The target was a bacterial GIY-YIG domain-containing protein. Its binding site combined strands rich in hydrophobic and aromatic side chains with helices that offered both nonpolar and charged groups.

The target sequence was: MNPVRDDKGWYTYVLRSKRDGKWYTGSTGDLRKRFKQHTDGEVSSTKHRGKLELIYYEMCRNEGDARSRELFLKSGMGKRYLQNRMKRFLSLTG

The starting design, a helical minibinder of 90 residues, was: GLSEKEIEELRNMINVLLYLASDGYERMKEAEKGGFTAEEVEYIYENTRNIYNMAMEIAKELKSKKKAKEATRKFKKFYKLYKKVIKMLQ

A model of the two together, with the target as the first chain:
Amino acid sequence: MNPVRDDKGWYTYVLRSKRDGKWYTGSTGDLRKRFKQHTDGEVSSTKHRGKLELIYYEMCRNEGDARSRELFLKSGMGKRYLQNRMKRFLSLTG
Amino acid sequence: GLSEKEIEELRNMINVLLYLASDGYERMKEAEKGGFTAEEVEYIYENTRNIYNMAMEIAKELKSKKKAKEATRKFKKFYKLYKKVIKMLQ
Repeated sequence: MNPVRDDKGWYTYVLRSKRDGKWYTGSTGDLRKRFKQHTDGEVSSTKHRGKLELIYYEMCRNEGDARSRELFLKSGMGKRYLQNRMKRFLSLTG
Repeated sequence: GLSEKEIEELRNMINVLLYLASDGYERMKEAEKGGFTAEEVEYIYENTRNIYNMAMEIAKELKSKKKAKEATRKFKKFYKLYKKVIKMLQ
């Protein structure tokens, strides 16, 4: 059994540019659609960043929580938290 | 069919998802040691289950039996641990 579900949550995600290694953090109700928009060059804030890769995401219960989490992950404290949590992944890819 | 670009994007996504799922399993192991509320355990479970579900969908799109089997095996192990932890909290 493999139920198809319309999105039941909100997502906070982080992309990394392969060109300069810098991160982009955002939130969305449809992660796969939003990631494709980024990689197709359709998002003004990232269209000049070269090739983008997803390095993190998490599902939040609602839009407000996802936006609050986005603000946290954009902060210096949030970036340090994520670097520590994803340490092995980032060292293998970076 | 999928383009080479789309395949590369899906492979990046499933690799990150399987890593994040392993991280979810480790957080559940931390919860097994105690000090977590039932609400915190349910949050870890819901987030990690969503990750496994998405990884399975992507594995199907990639037609990768290997990745689909990996995701299934890891989720079964994770679910077994989750059941143990939540039972300890009841």

The binder's first helix lay across target strand residues Leu54 to Tyr57, reaching Phe35 in one helical region of the target and Met86 and Phe89 in another. Its second helix met target Tyr11, Arg32 and Met59. Each round made one or more swaps in the incumbent, the best design so far, and was judged against it. All structures and outcomes were computed predictions about the interface, and none was measured.

Round 1 put glutamine in place of Arg27, a first-helix residue whose positive charge sat near that of target Arg85. The variant ranked lower. Gln27 only grazed Arg85, while binder Tyr19 gained a hydrogen bond to that arginine's backbone. Removing a like-charge pair might have been expected to help, and the contacts did not explain the decline.

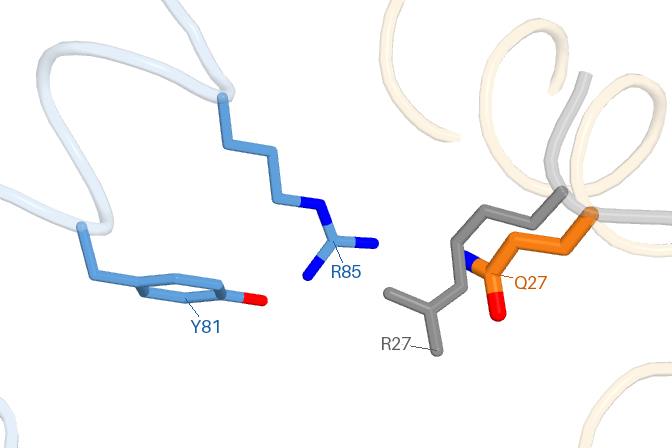
Glutamine in place of Arg27 near target Tyr81 and Arg85, with the old side chain gray, the new one orange and target residues blue. Here and below, any dashes link polar atoms that lie close in one sampled model; some don't hold up in repeat predictions, and the text doesn't count them.

Round 2 tried histidine in place of Asn50, which reached from the second helix to hydrogen-bond with target Tyr11 and Tyr57 and rest against Met59. The design ranked about level with the incumbent and was not kept. His50 retained the Met59 contact but neither hydrogen bond, and binder Tyr19 again bonded to the backbone of target Arg85. Loss and gain may have roughly cancelled.

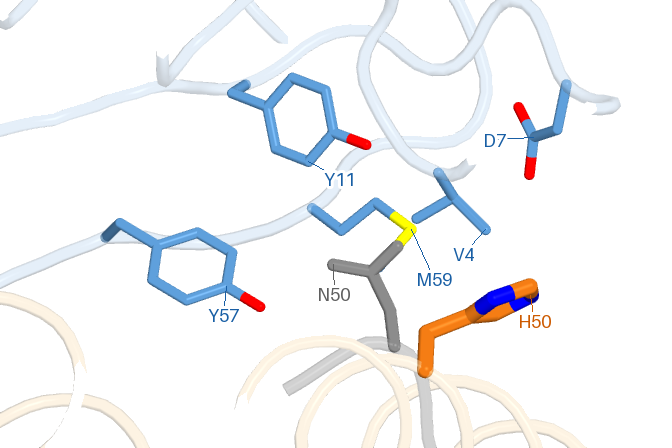
Histidine in place of Asn50, with target Tyr11, Tyr57 and Met59.

Round 3 combined leucine in place of Val16, valine in place of Tyr19 and leucine in place of Asn50. In the first helix, Val16 had nestled against target Leu54, Ile55 and Phe89, and Tyr19 against Met86 and Phe89; Asn50 had bonded to the two target tyrosines. This variant ranked far lower and could not be placed reliably on the target. Reshaping two hydrophobic contacts while removing a polar one probably spoiled the fit, though no single swap could be blamed.

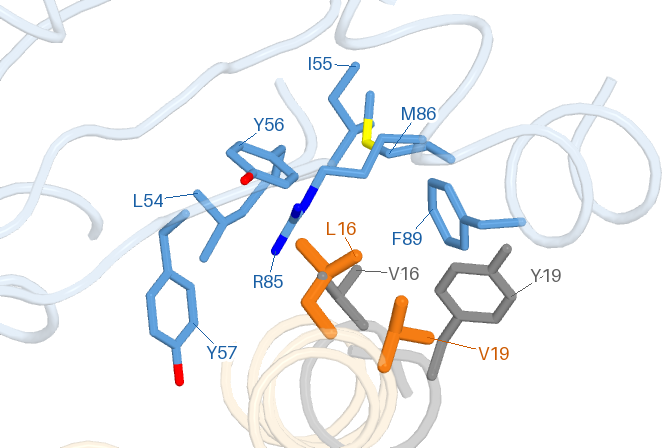
Leucine in place of Val16 and valine in place of Tyr19, with target Leu54, Ile55, Met86 and Phe89.

Round 4 introduced phenylalanine in place of Leu10, glutamate in place of Asn15 and lysine in place of Glu61. Leu10 and Asn15, in the first helix, had brushed target Arg32 and Phe89 respectively, while Glu61, in the second, formed a salt bridge with Arg32. The result ranked far lower, with no dependable binding arrangement. Turning the attraction to Arg32 into repulsion was one plausible cause.

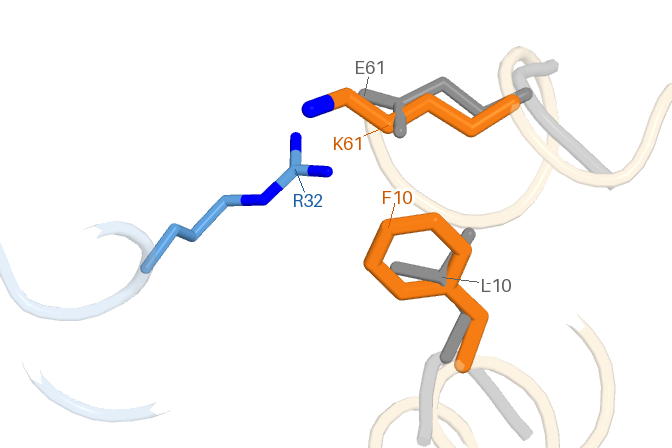
Lysine in place of Glu61 and phenylalanine in place of Leu10 near target Arg32, overlaid on the incumbent's pose.

Round 5 again used phenylalanine in place of Leu10, now with arginine in place of Tyr19 and glutamate in place of Lys60. Of the old residues, only Tyr19 had substantial target contacts, with Met86 and Phe89. The design ranked far lower, and its position on the target was uncertain. A charged group may have suited that nonpolar patch poorly, although Phe10 also remained a suspect.

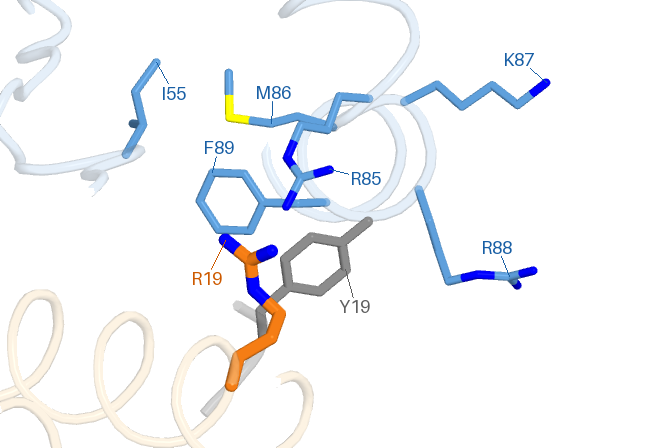
Arginine in place of Tyr19, with target Arg85, Met86, Arg88 and Phe89.

Round 6 made a single swap, lysine in place of Asn12, a first-helix residue hydrogen-bonded to the backbone of target Leu54. This was enough to rank the design far lower, and no convincing complex emerged. A short amide can both donate and accept hydrogen bonds at a strand's backbone, a role that long, charged lysine probably could not fill.

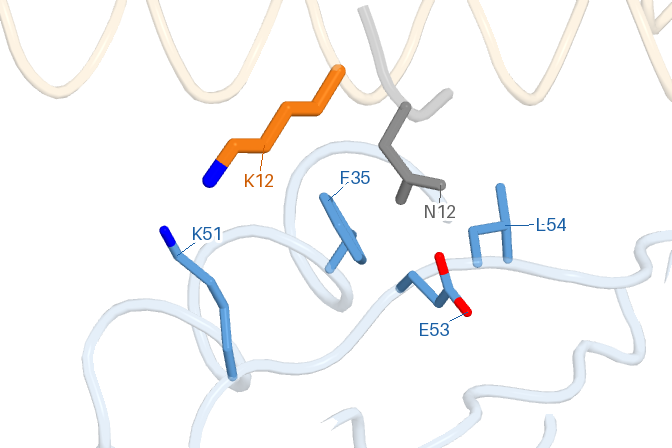
Lysine in place of Asn12, with target Phe35, Lys51, Glu53 and Leu54.

Round 7 brought phenylalanine in place of Met13, valine in place of Asn47 and tyrosine in place of Glu57. Met13, in the first helix, had lain among target Arg32, Phe35 and Leu54. In the second, Asn47 touched target Glu58 and bonded to the Met59 backbone, while Glu57 skimmed Arg32. The variant ranked far lower and lacked a reliable placement. A rigid ring may not have fitted where flexible methionine did, but the lost amide could also have mattered.

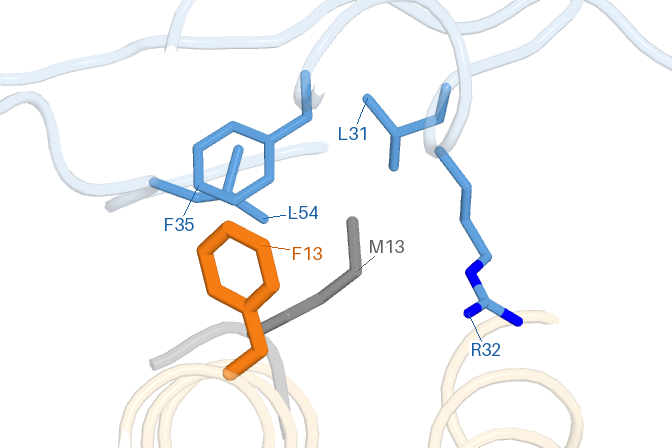
Phenylalanine in place of Met13 among target Leu31, Arg32, Phe35 and Leu54, overlaid on the incumbent's pose.

Round 8 combined threonine in place of Leu17, valine in place of Ala38 and histidine in place of Asn50. Leu17, in the first helix, had leaned on target Tyr57. Ala38, in the second, had no lasting target contact, and Asn50 bonded to Tyr11 and Tyr57. This design ranked far higher and became the incumbent, carrying all three swaps forward.

Thr17 both touched Tyr57 and hydrogen-bonded to it, as a side chain with a methyl and a hydroxyl can. His50 bonded to Tyr11 and lay against target Asp7, Tyr11 and Met59, while Val38 found no regular partner. Binder Val16 also reached Tyr57, and Tyr19 bonded to the backbone of target Arg85. Since histidine alone had made little difference, one reading was that Thr17 supplied the bond to Tyr57 that His50 gave up. Neither Thr17 nor Val38 was tested alone, however.

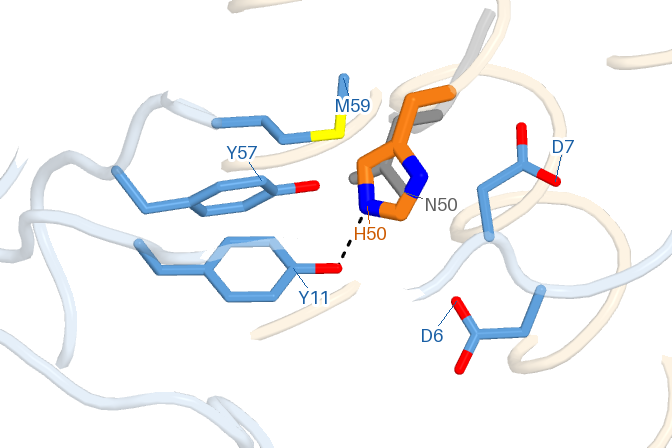
Histidine in place of Asn50, with target Asp7, Tyr11, Tyr57 and Met59.

Round 9 put threonine in place of Glu9, isoleucine in place of Tyr19 and tyrosine in place of Thr72. Glu9, in the first helix, had touched target Phe35 and bonded to Thr39, though close to negatively charged Asp40. Tyr19 covered target Met86, Arg88 and Phe89 besides making its backbone bond, and Thr72, in the third helix, had no consistent contact. The combination ranked far lower. Thr9 kept only Phe35, Ile19 kept only Phe89, and binder Leu20 lost Met86. The shorter side chains probably left too much of the site uncovered.

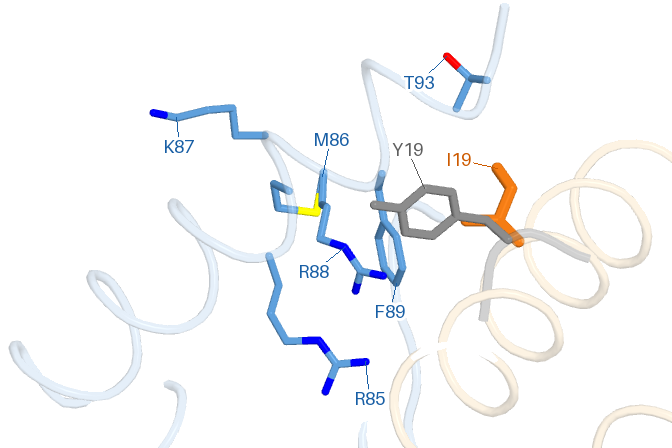
Isoleucine in place of Tyr19, with target Arg85, Met86, Arg88 and Phe89.

Round 10 tried serine in place of Val16, methionine in place of Leu20 and lysine in place of Arg49. Val16 had contacted target Leu54, Ile55, Tyr57 and Phe89, and Leu20, a turn further along, Tyr56, Tyr57 and Met86. Arg49, in the second helix, formed a salt bridge with target Asp7. Against the incumbent, the variant ranked far lower. Ser16 retained only Leu54, adding a bond to its backbone; Met20 lost Met86, and the salt bridge vanished. The new hydrogen bond apparently could not repay those losses.

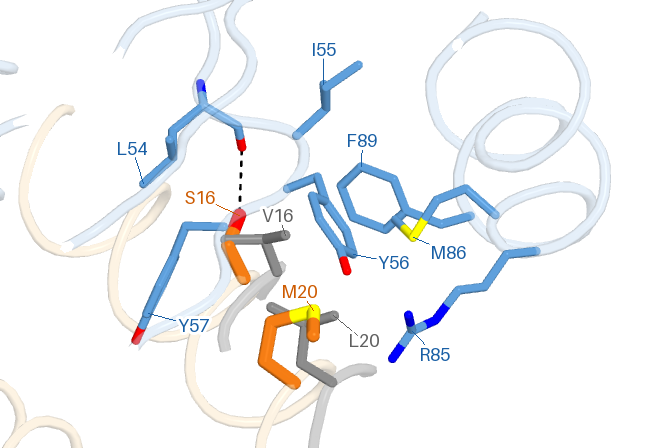
Serine in place of Val16 and methionine in place of Leu20, with target Leu54 to Tyr57, Met86 and Phe89.

Round 11 tested serine in place of Met13, which in this incumbent touched target Leu31, Arg32, Phe35 and Leu54. The design ranked far lower, and the prediction gave no trustworthy complex. Small, polar serine presumably could not fill the largely nonpolar space between the target's helix and strand.

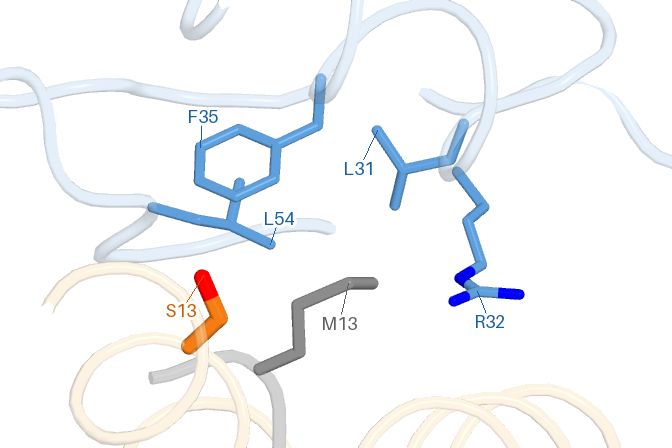
Serine in place of Met13, with target Leu31, Arg32, Phe35 and Leu54.

Round 12 altered the second helix with histidine in place of Asn47, proline in place of Arg49 and tyrosine in place of Lys60. Asn47 by then only grazed target Met59, Arg49 paired with Asp7, and Lys60 had no regular target partner. The result ranked lower. His47 bonded to the Met59 backbone and touched target Met59 and Cys60, but the salt bridge disappeared and binder His50 lost its hold on Tyr11. Proline, which interrupts helical hydrogen bonding, may have displaced its neighbor.

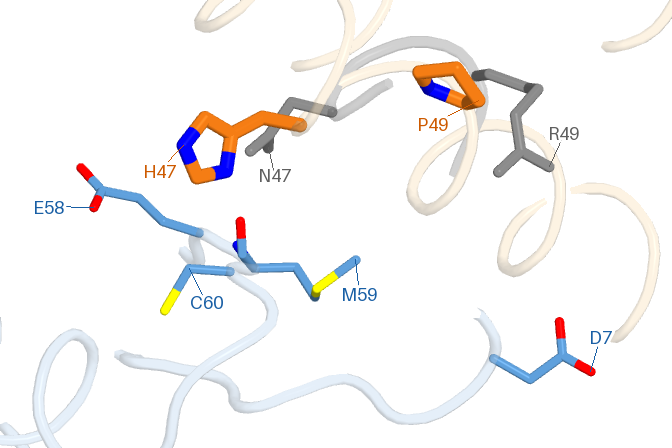
Histidine in place of Asn47 and proline in place of Arg49, with target Asp7, Met59 and Cys60.

Round 13 put aspartate in place of Val16, amid target Leu54, Ile55, Tyr57 and Phe89. This variant ranked far lower and had no well-defined place on the target. The likely reason was the cost of stripping water from a carboxylate to bury it among nonpolar groups.

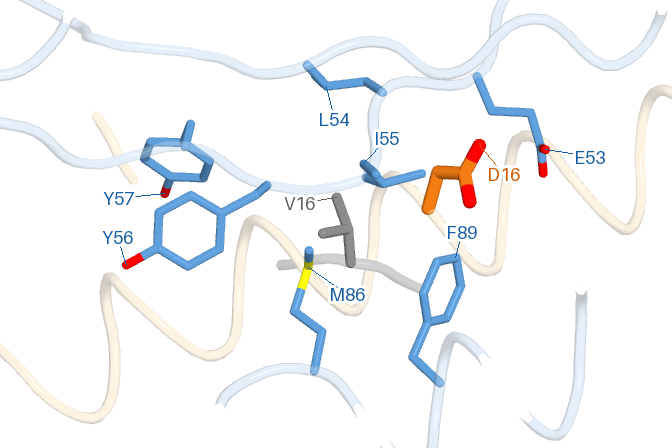
Aspartate in place of Val16, with target Leu54, Ile55, Tyr57 and Phe89.

Round 14 tested tryptophan in place of Leu20, which sat against target Tyr56, Tyr57 and Met86. The swap left the design ranked lower. Trp20 bonded to the backbone of target Ile55 and touched Tyr56, Arg85 and Met86, but it gave up Tyr57, and binder Tyr19 lost Met86. The large ring seemed to gain its contacts at the expense of better-fitting ones.

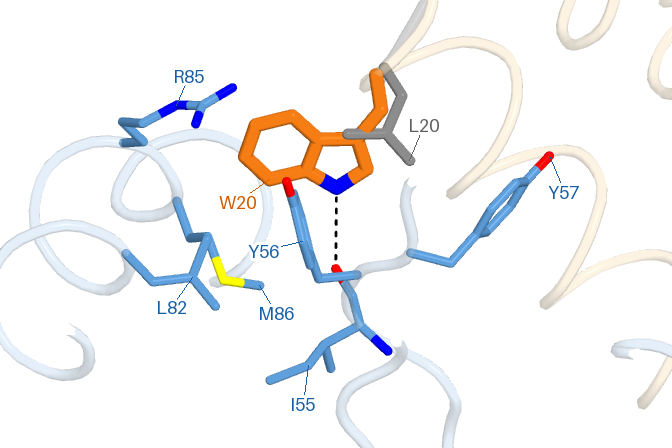
Tryptophan in place of Leu20, with target Ile55, Tyr56, Tyr57, Arg85 and Met86.

Round 15 combined glutamate in place of Val16, arginine in place of His50 and isoleucine in place of Met54. Val16 had occupied the hydrophobic patch around target Ile55, His50 engaged Asp7, Tyr11 and Met59, and Met54, in the second helix, rested on Arg32. The design ranked far lower, without a credible docked arrangement. As in round 13, a negative charge at position 16 was a likely cause, though the other swaps may have contributed.

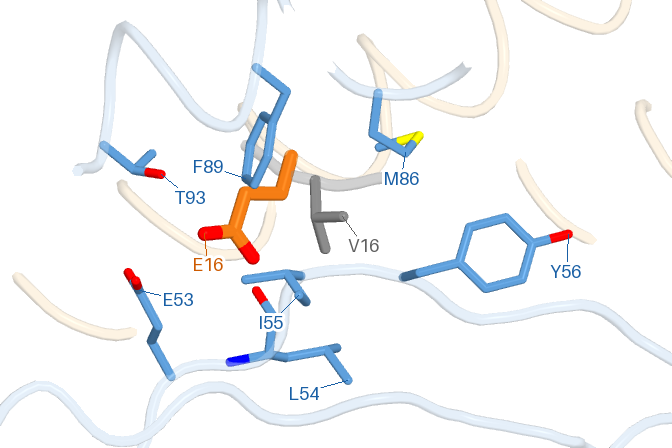
Glutamate in place of Val16 near target Leu54, Ile55 and Phe89, overlaid on the incumbent's pose.

Round 16 put alanine in place of Ile51, a second-helix residue that had only glancing contact with target Tyr57 in the incumbent. The variant ranked higher and was kept. Ala51 touched Tyr57 just as lightly, while binder Asp23 gained close contact with target Arg85. The smaller side chain may have let the helices settle differently, but the local contacts offered no explanation.

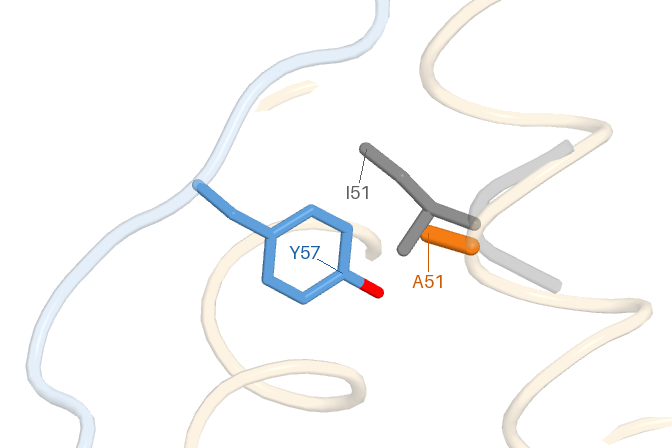
Alanine in place of Ile51, with target Tyr57.

That design was the best overall. It carried Thr17, Val38, His50 and Ala51, ranked far higher than the start, and had a confidently predicted interface.

Its sequence was: GLSEKEIEELRNMINVTLYLASDGYERMKEAEKGGFTVEEVEYIYENTRHAYNMAMEIAKELKSKKKAKEATRKFKKFYKLYKKVIKMLQ

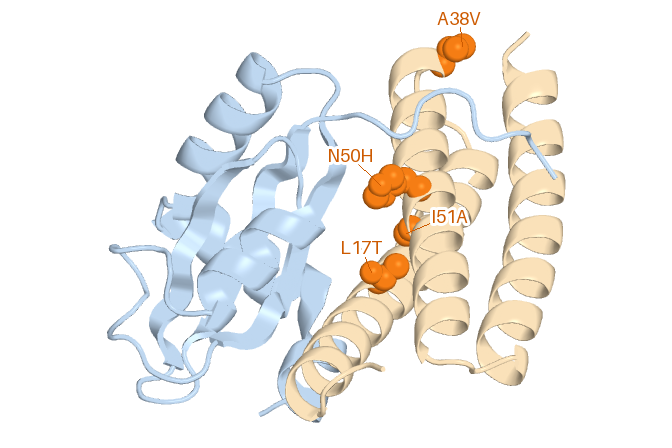
The final complex, with the target pale blue, the binder pale orange and side chains that differ from the start as orange spheres.

For this target, the predictions favored a first helix with a closely fitted hydrophobic face: flexible Met13 between target Phe35 and Leu54, compact Val16 against the strand and Phe89, aromatic Tyr19 over Met86 and Phe89, and medium-sized Leu20 against Tyr56 and Tyr57. Around that face they favored precise polar partners, with binder Asn12 on the target's Leu54 backbone, Thr17 on Tyr57 and His50 on Tyr11, the last two supported only as part of a combination. A small residue was preferred at binder position 51. Binder Glu9 near target Thr39 and Glu61 near Arg32 appeared worth keeping, though neither was tested alone.

The predictions most clearly disfavored a negative charge at binder position 16, a small polar residue at 13 and lysine at 12, and less severely tryptophan at 20 and glutamine at 27. Combined swaps also cautioned against replacing Tyr19 or putting proline beside His50.